# A minibinder on the strand edge of a HotDog domain

The binder covers the exposed edge of a β-sheet, together with a neighbouring helix and loops, on a HotDog ACOT-type domain-containing protein from Bifidobacterium. This surface offers free backbone groups for strand pairing and hydrophobic patches bordered by charged residues.

Target sequence: MTESIYKVHIGDFFVEPRMLNHLRITHGGAMIRECDSALGLLAEKYVNGRVLTVSIRDFSFKQRTHVGDRIDFEVTMIATSTHTMTFYVNVLMLGFGRQPVTVGEGVFVFIAVDENFNPSPVPALEVHSSDQEKFIRAVRKRYGLSLDDVAAA

Starting binder, 70 residues: MTQEEVLKLSDEEDVKIIEEIAKHPNAKEIFKKAQKEMDKFFDEGDDEDGSVSISFVYFLLLAAPQASSS

In silico complex, binder last:
Amino acid sequence: MTESIYKVHIGDFFVEPRMLNHLRITHGGAMIRECDSALGLLAEKYVNGRVLTVSIRDFSFKQRTHVGDRIDFEVTMIATSTHTMTFYVNVLMLGFGRQPVTVGEGVFVFIAVDENFNPSPVPALEVHSSDQEKFIRAVRKRYGLSLDDVAAA
Amino acid sequence: MTQEEVLKLSDEEDVKIIEEIAKHPNAKEIFKKAQKEMDKFFDEGDDEDGSVSISFVYFLLLAAPQASSS
């Protein structure tokens, strides 16, 4: 059974002083850069090769974060093409009360490339449960992406 | 092309642009320059932003020498 990328956790770090803006609030660009780095490693593992970030779409922050806040990136692969991978990211703050809170979300698109930056094949997305299928459909609809070919195998 | 126009490109169109640039004799320098400009965009962003959308292909097109097709 092929491992699926459905609500996989790839973050789990504390906001550090170097990530703050002048108001002592986490800089949005710093958060996105952390996510891009962590997600890039996941994508490289998935294709067993090199990847490039192609786009970051509608990455939004719902709550401010500060030094000492614990951040986790919960990611789901929501689409693949011949050479690209599309990931939905839910940015979670873990804290008091042990209830995670969504503080941001967005969509990243990566392309697989070889050493000469030519596009390389990507293993097709596999959907293994109805929960996964429903989640992917909901996210794709929200971001205006095609709903074709999402059904579980 | 503007950044907004590039964000509307299909994955197939993005791949074609990346492939074309990868064939350029200076491809590695173009990719490096584009990455630097994308990083600069993040560093110059607002302290609090409601939504961010960015495309690496846009920065590739800015970094590449103009094609002499005319």
């Amino acid at each position: 059974m092929t491992e699926s990328i459905y609500k996989v956790h790839i973050g789990d770090f504390f906001v550090e002083p170097r990530m703050l803006n002048h108001l002592r609030i986490t800089h949005g660009g710093a958060m996105i850069r952390e996510c891009d780095s962590a997600l890039g490693l996941l994508a490289e593992k998935y294709v067993n090769g090199r990847v490039l970030t192609v786009s970051i779409r509608d990455f939004s922050f719902k709550q401010r974060t500060h030094v000492g806040d614990r951040i986790d990136f919960e990611v789901t692969m929501i689409a693949t093409s011949t050479h690209t991978m599309t990931f939905y990211v839910n940015v979670l703050m873990l804290g008091f009360g042990r209830q995670p809170v969504t503080v941001g979300e967005g969509v990243f698109v990566f392309i697989a490339v070889d050493e000469n930056f030519n596009p390389s094949p990507v293993p097709a997305l596999e959907v293994h449960s109805s929960d996964q299928e429903k989640f992917i459909r909901a996210v794709r609809k929200r971001y205006g992406l095609s709903l074709d070919d999402v059904a579980a195998a | 092309m503007t950044q907004e126009e590039v964000l509307k490109l299909s994955d197939e169109e993005d791949v074609k642009i990346i492939e074309e640039i990868a064939k350029h004799p200076n491809a590695k320098e173009i990719f490096k320059k584009a990455q630097k400009e994308m990083d600069k965009f993040f560093d110059e962003g607002d302290d609090e932003d409601g939504s961010v959308s960015i495309s690496f292909v846009y920065f590739l097109l800015l970094a590449a020498p103009q094609a002499s097709s005319s």

All structures and binding effects here come from computation, not measurement.

In the starting model, binder V52, I54 and F56 form backbone hydrogen bonds along the target strand from V54 to F59. The binder's second helix lies across target V54, H83, T84, I111 and P119. Its third helix runs from target F117 and L52 to I32 and R33.

## M38L

Predicted affinity is lower with M38L, in the binder's third helix. The methionine has no consistent partner, whereas leucine rests against target T53. The binder also moves: its D11 leaves target T84 for a salt bridge with R57, and its D14 loses target V54. The branched side chain may gain its contact at the cost of the wider fit. The change is dropped.

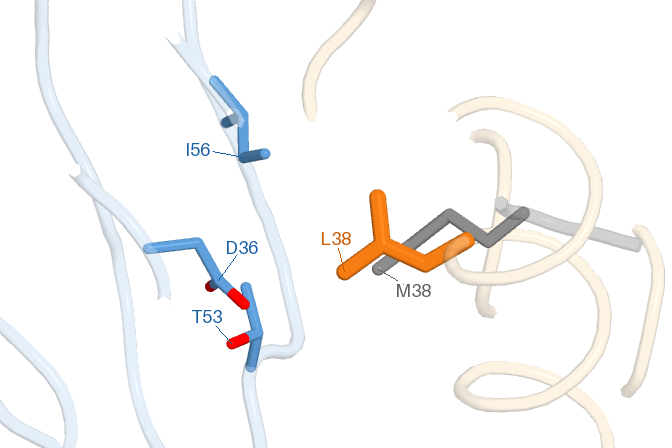
M38L near target D36, T53 and I56, with the old side chain gray, the new one orange and target residues blue. In every panel, a dashed line is a polar contact in that particular model; only those that persist from model to model count as bonds in the text.

## S51L

S51L, on the binder's strand, is expected to hurt. Leucine meets target S60 just as serine does, so its extra bulk finds no new partner. The binder settles differently, with D11 losing target T84 and D14 trading target V54 for R57. A small polar residue may suit this spot better, and serine stays.

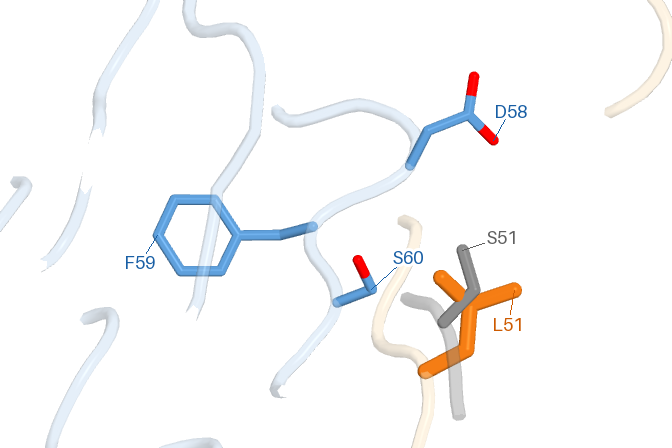
S51L beside target D58, F59 and S60.

## D49K

Reversing a charge in the binder's loop with D49K is predicted to boost binding greatly. Both side chains only graze target F61, so local contacts do not explain the gain. Elsewhere, binder D39 forms a salt bridge with target R33 and binder F42 leans against that arginine, while binder D11 loosens against target T84. Lysine may ease repulsion within the binder's acidic loop. This becomes the best design so far.

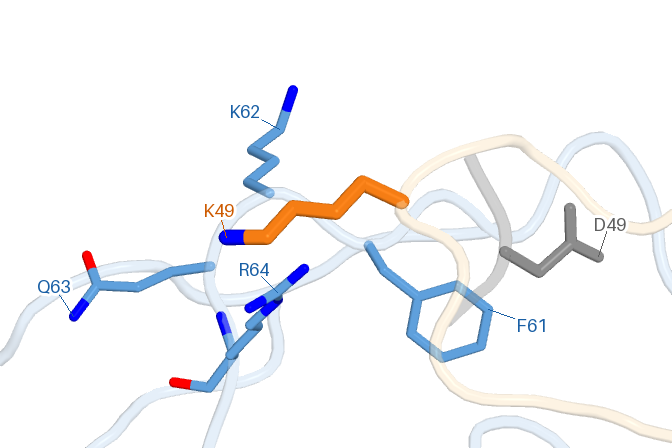
D49K near target F61, K62, Q63 and R64, with the old binder overlaid on the new pose.

## I54V

Trimming the binder's strand with I54V gives higher predicted affinity. Valine keeps isoleucine's backbone hydrogen bonding and side-chain contact with target I56. Both residues are β-branched and favor strands, so valine may simply fit more easily with one carbon fewer. The change is carried forward alongside D49K.

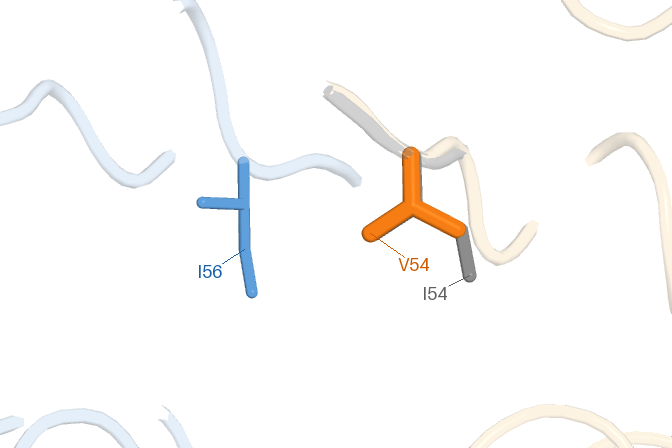
I54V against target I56.

## S55M

Predicted affinity falls sharply with S55M in the binder's strand. Serine lightly brushes target V54 and S55, while methionine finds no lasting partner. Binder L7, D11 and V15 also lose contacts with target R57, T84 and H83, respectively. A long side chain here may disturb the seating of the binder's first two helices. Serine is retained.

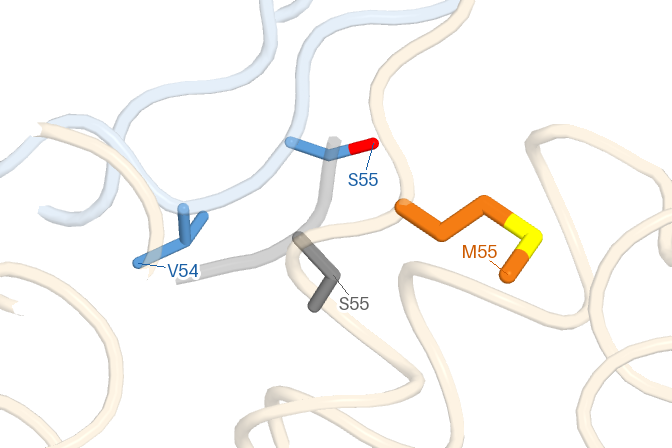
Binder S55M beside target V54 and S55.

## K28D and M38L

Together, K28D and M38L in the third helix leave predicted affinity about the same. Aspartate gives up most of the contact that lysine makes with target F117. Leucine only skims target T53, where methionine skims both T53 and I56, and binder F56 gains contact with T53. M38L is predicted to hurt on its own in the starting binder, but both the background and the accompanying change differ here. Neither change is kept.

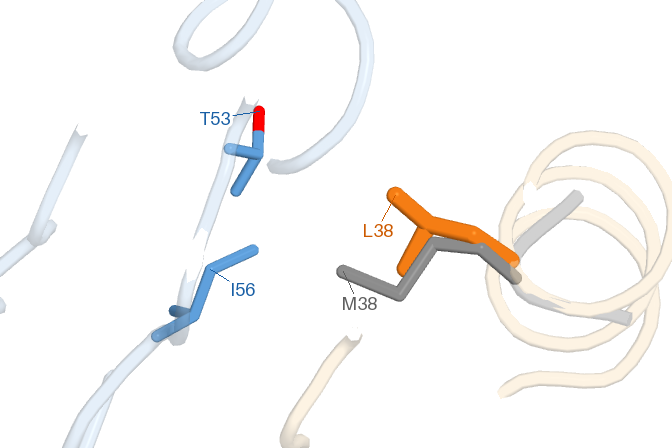
M38L, from the K28D and M38L design, near target T53 and I56.

## E19A

E19A, in the second helix, makes no appreciable difference to predicted binding. Alanine still touches target P119, and binder A22 picks up target N118. The proline contact seems to need only the part of the side chain nearest the backbone, with no requirement for charge. The best design so far keeps its glutamate.

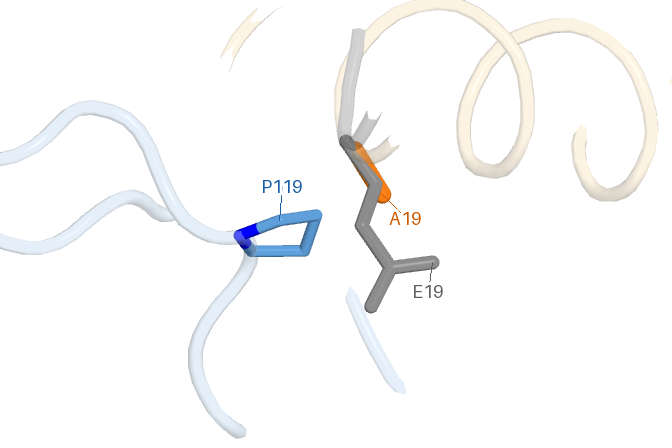
E19A next to target P119.

## F31W and D47L

The pair F31W and D47L is predicted to diminish binding. In the third helix, tryptophan covers the same target L52 and F117 as phenylalanine. In the loop, leucine settles on target G28, replacing aspartate's faint contacts with N21, T26, G28 and F61. Binder G50 loses its backbone hydrogen bond to target F61, which may outweigh the added hydrophobic contact. The effects of the two changes cannot be separated, and both are discarded.

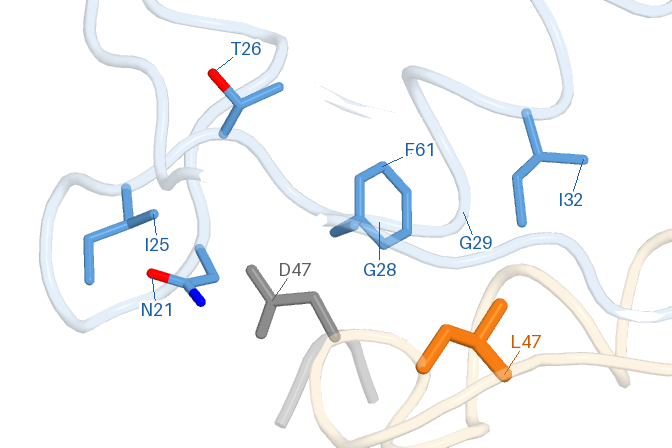
D47L, from the F31W and D47L design, among target N21, T26, G28 and F61.

## D43V

D43V, in the third helix, is expected to hurt badly. Aspartate forms a salt bridge with target R33 and a backbone hydrogen bond with target H27. Valine makes neither and hardly reaches R33. Distant contacts rearrange too, with binder D11 and D14 losing target T84 and V54. The charge pair probably helps anchor the binder, and aspartate stays.

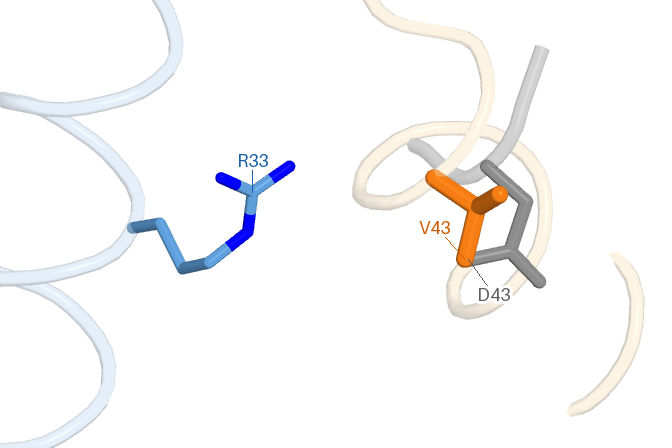
D43V near target R33, with the old binder overlaid on the new pose.

## D14N and V57E

Predicted affinity is much lower with D14N in the second helix and V57E in the fourth. Asparagine keeps aspartate's contact with target V54, and glutamate, like valine, stays at that residue's fringe. Binder M38 even gains target T53, so the contacts leave the drop unexplained. Placing a charge near a hydrophobic residue could be costly, but either change might be responsible. Neither goes forward.

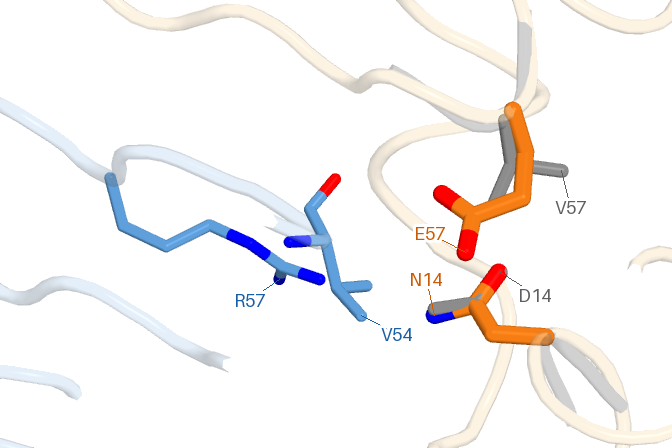
D14N and V57E near target V54 and R57.

## V54Y

Changing the binder's strand valine with V54Y is predicted to diminish binding severely. Tyrosine preserves the backbone pairing and side-chain contact with target I56, but binder L7 loses target R57 and binder D11 loses its hydrogen bond to target T84. The ring may be too large to fit without disturbing other parts of the binder. Valine remains.

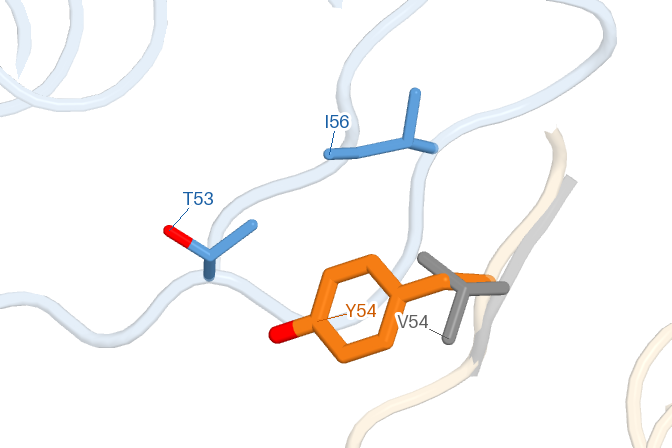
Binder V54Y beside target T53 and I56.

## V54F

At the same binder position, V54F lowers predicted affinity, though less than tyrosine does. The contacts with target I56 persist, and binder A22 and M38 gain target N118 and T53. Valine thus outperforms isoleucine and both aromatics, which suggests limited room, with tyrosine's hydroxyl perhaps adding a further penalty. The best design so far is unchanged.

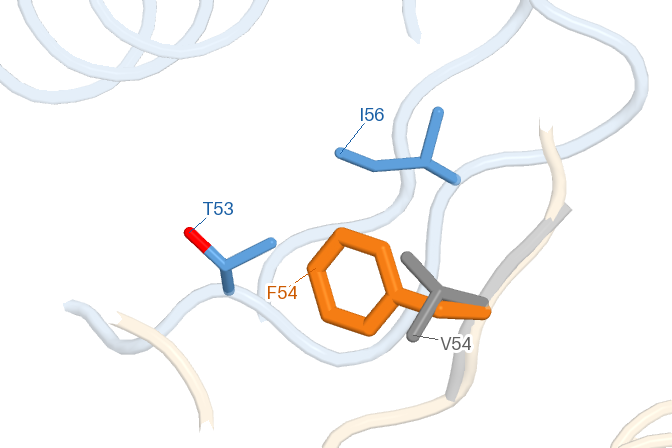
Binder V54F beside target T53 and I56.

## G45V and G50D

Replacing two loop glycines with G45V and G50D is expected to help. Valine keeps the backbone hydrogen bond to target H27 and adds contact with G28 and G29, whose lack of side chains lets it approach the target helix closely. Aspartate preserves the backbone bond to target F61. Binder V52 also reaches F61, although binder D11 and S51 lose target T84 and D58.

Better packing and a less flexible loop are both plausible reasons, and neither change can be credited alone. Both join the best design so far.

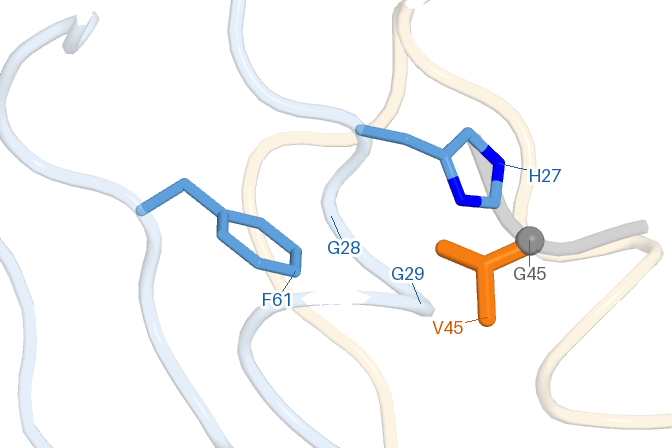
G45V, from the G45V and G50D design, near target H27, G28, G29 and F61.

## A22S

With A22S in the second helix, predicted affinity holds about level. Alanine touches target F117 and N118, while serine keeps F117 and hydrogen bonds to N118. Binder D11 also regains its bond to target T84. These polar contacts may only repay the cost of shedding water. The change is not adopted.

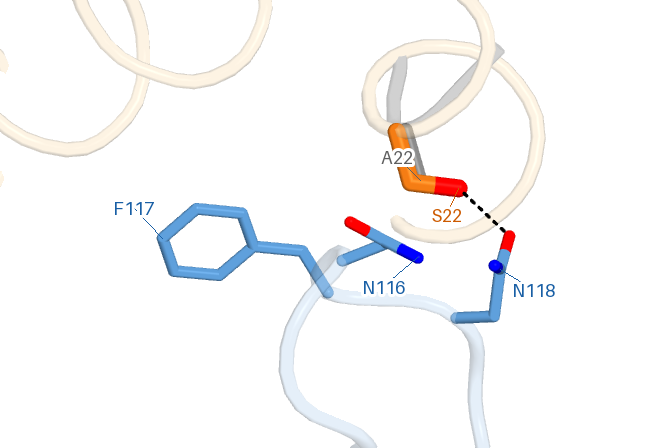
A22S beside target N116, F117 and N118.

## K28N and S51F

A steep loss of predicted affinity follows K28N and S51F. In the third helix, asparagine retains target F117, adds N118 and hydrogen bonds to the backbone of N116. On the strand, phenylalanine leaves serine's partner, target S60, and only brushes F61 and K62. The binder is repositioned, with its D14 and V15 losing target V54 and H83. The earlier S51L result makes bulk at binder position 51 a suspect, though this pair cannot isolate it. Both changes are dropped.

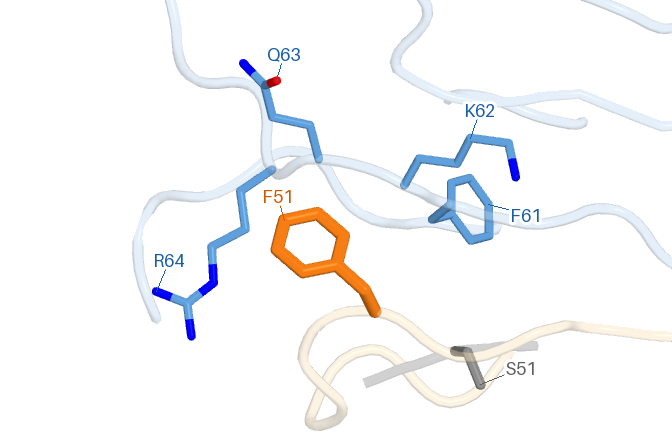
S51F, from the K28N and S51F design, near target F61, K62, Q63 and R64, with the old binder overlaid on the new pose.

## L7W and S55T

Combining L7W in the first helix with S55T on the strand is predicted to weaken binding. Tryptophan still lies against target R57 but lacks leucine's backbone hydrogen bond to it. Threonine, like serine, makes only glancing contact with target V54 and S55. Binder S53 loses a hydrogen bond to target D58, and new contacts with target T53 and H27 apparently do not make up for the lost bonds. Either change could be the cause, and neither is kept.

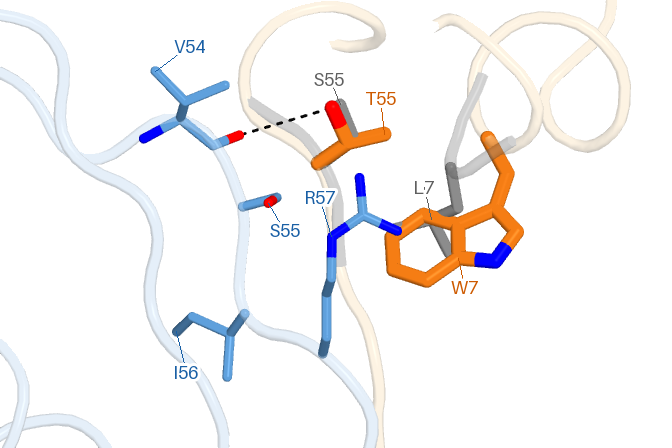
L7W and S55T along target V54, S55, I56 and R57.

## The final design

The best design overall carries G45V, D49K, G50D and I54V. Its predicted affinity is far higher than that of the starting binder, and its interface is modelled with confidence.

Final sequence: MTQEEVLKLSDEEDVKIIEEIAKHPNAKEIFKKAQKEMDKFFDEVDDEKDSVSVSFVYFLLLAAPQASSS

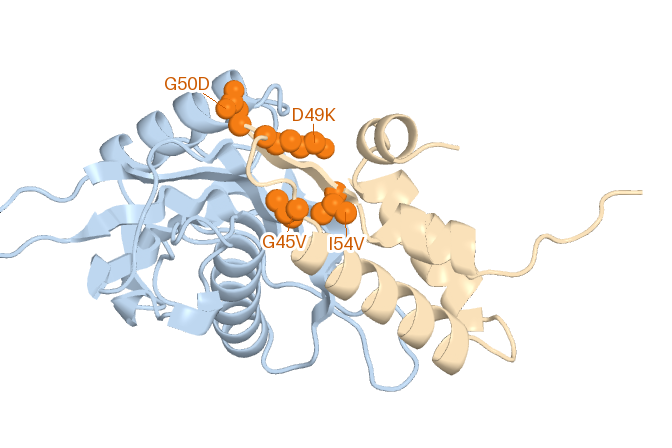
The final complex, with the target pale blue, the binder pale orange and side chains that differ from the start as orange spheres.

## What this target wants from a binder

The predictions favor backbone pairing along the target's strand edge, with binder D50, V52, V54 and F56 bonding to the stretch from target V54 to F61. Binder position 54 does best with a compact valine against target I56, and serine is preferred to the larger residues tried at binder positions 51 and 55.

Hydrophobic side chains surround this strand. Binder F42 covers target I32 and I56, binder F31 covers target L52 and F117, and binder V15 and I18 meet target I111. Binder D43 supplies the acidic partner that target R33 appears to need. In the binder's loop, the predictions favor lysine over aspartate at position 49, and V45 together with D50 over the two glycines. Binder positions 19 and 22 tolerate the small residues tried.

The modelled results argue against aromatics at binder position 54, added bulk at 51 or 55, and removing the charge at 43. Several designs gain contacts yet lose predicted affinity, so a new contact is worth weighing against any disturbance to the rest of the interface.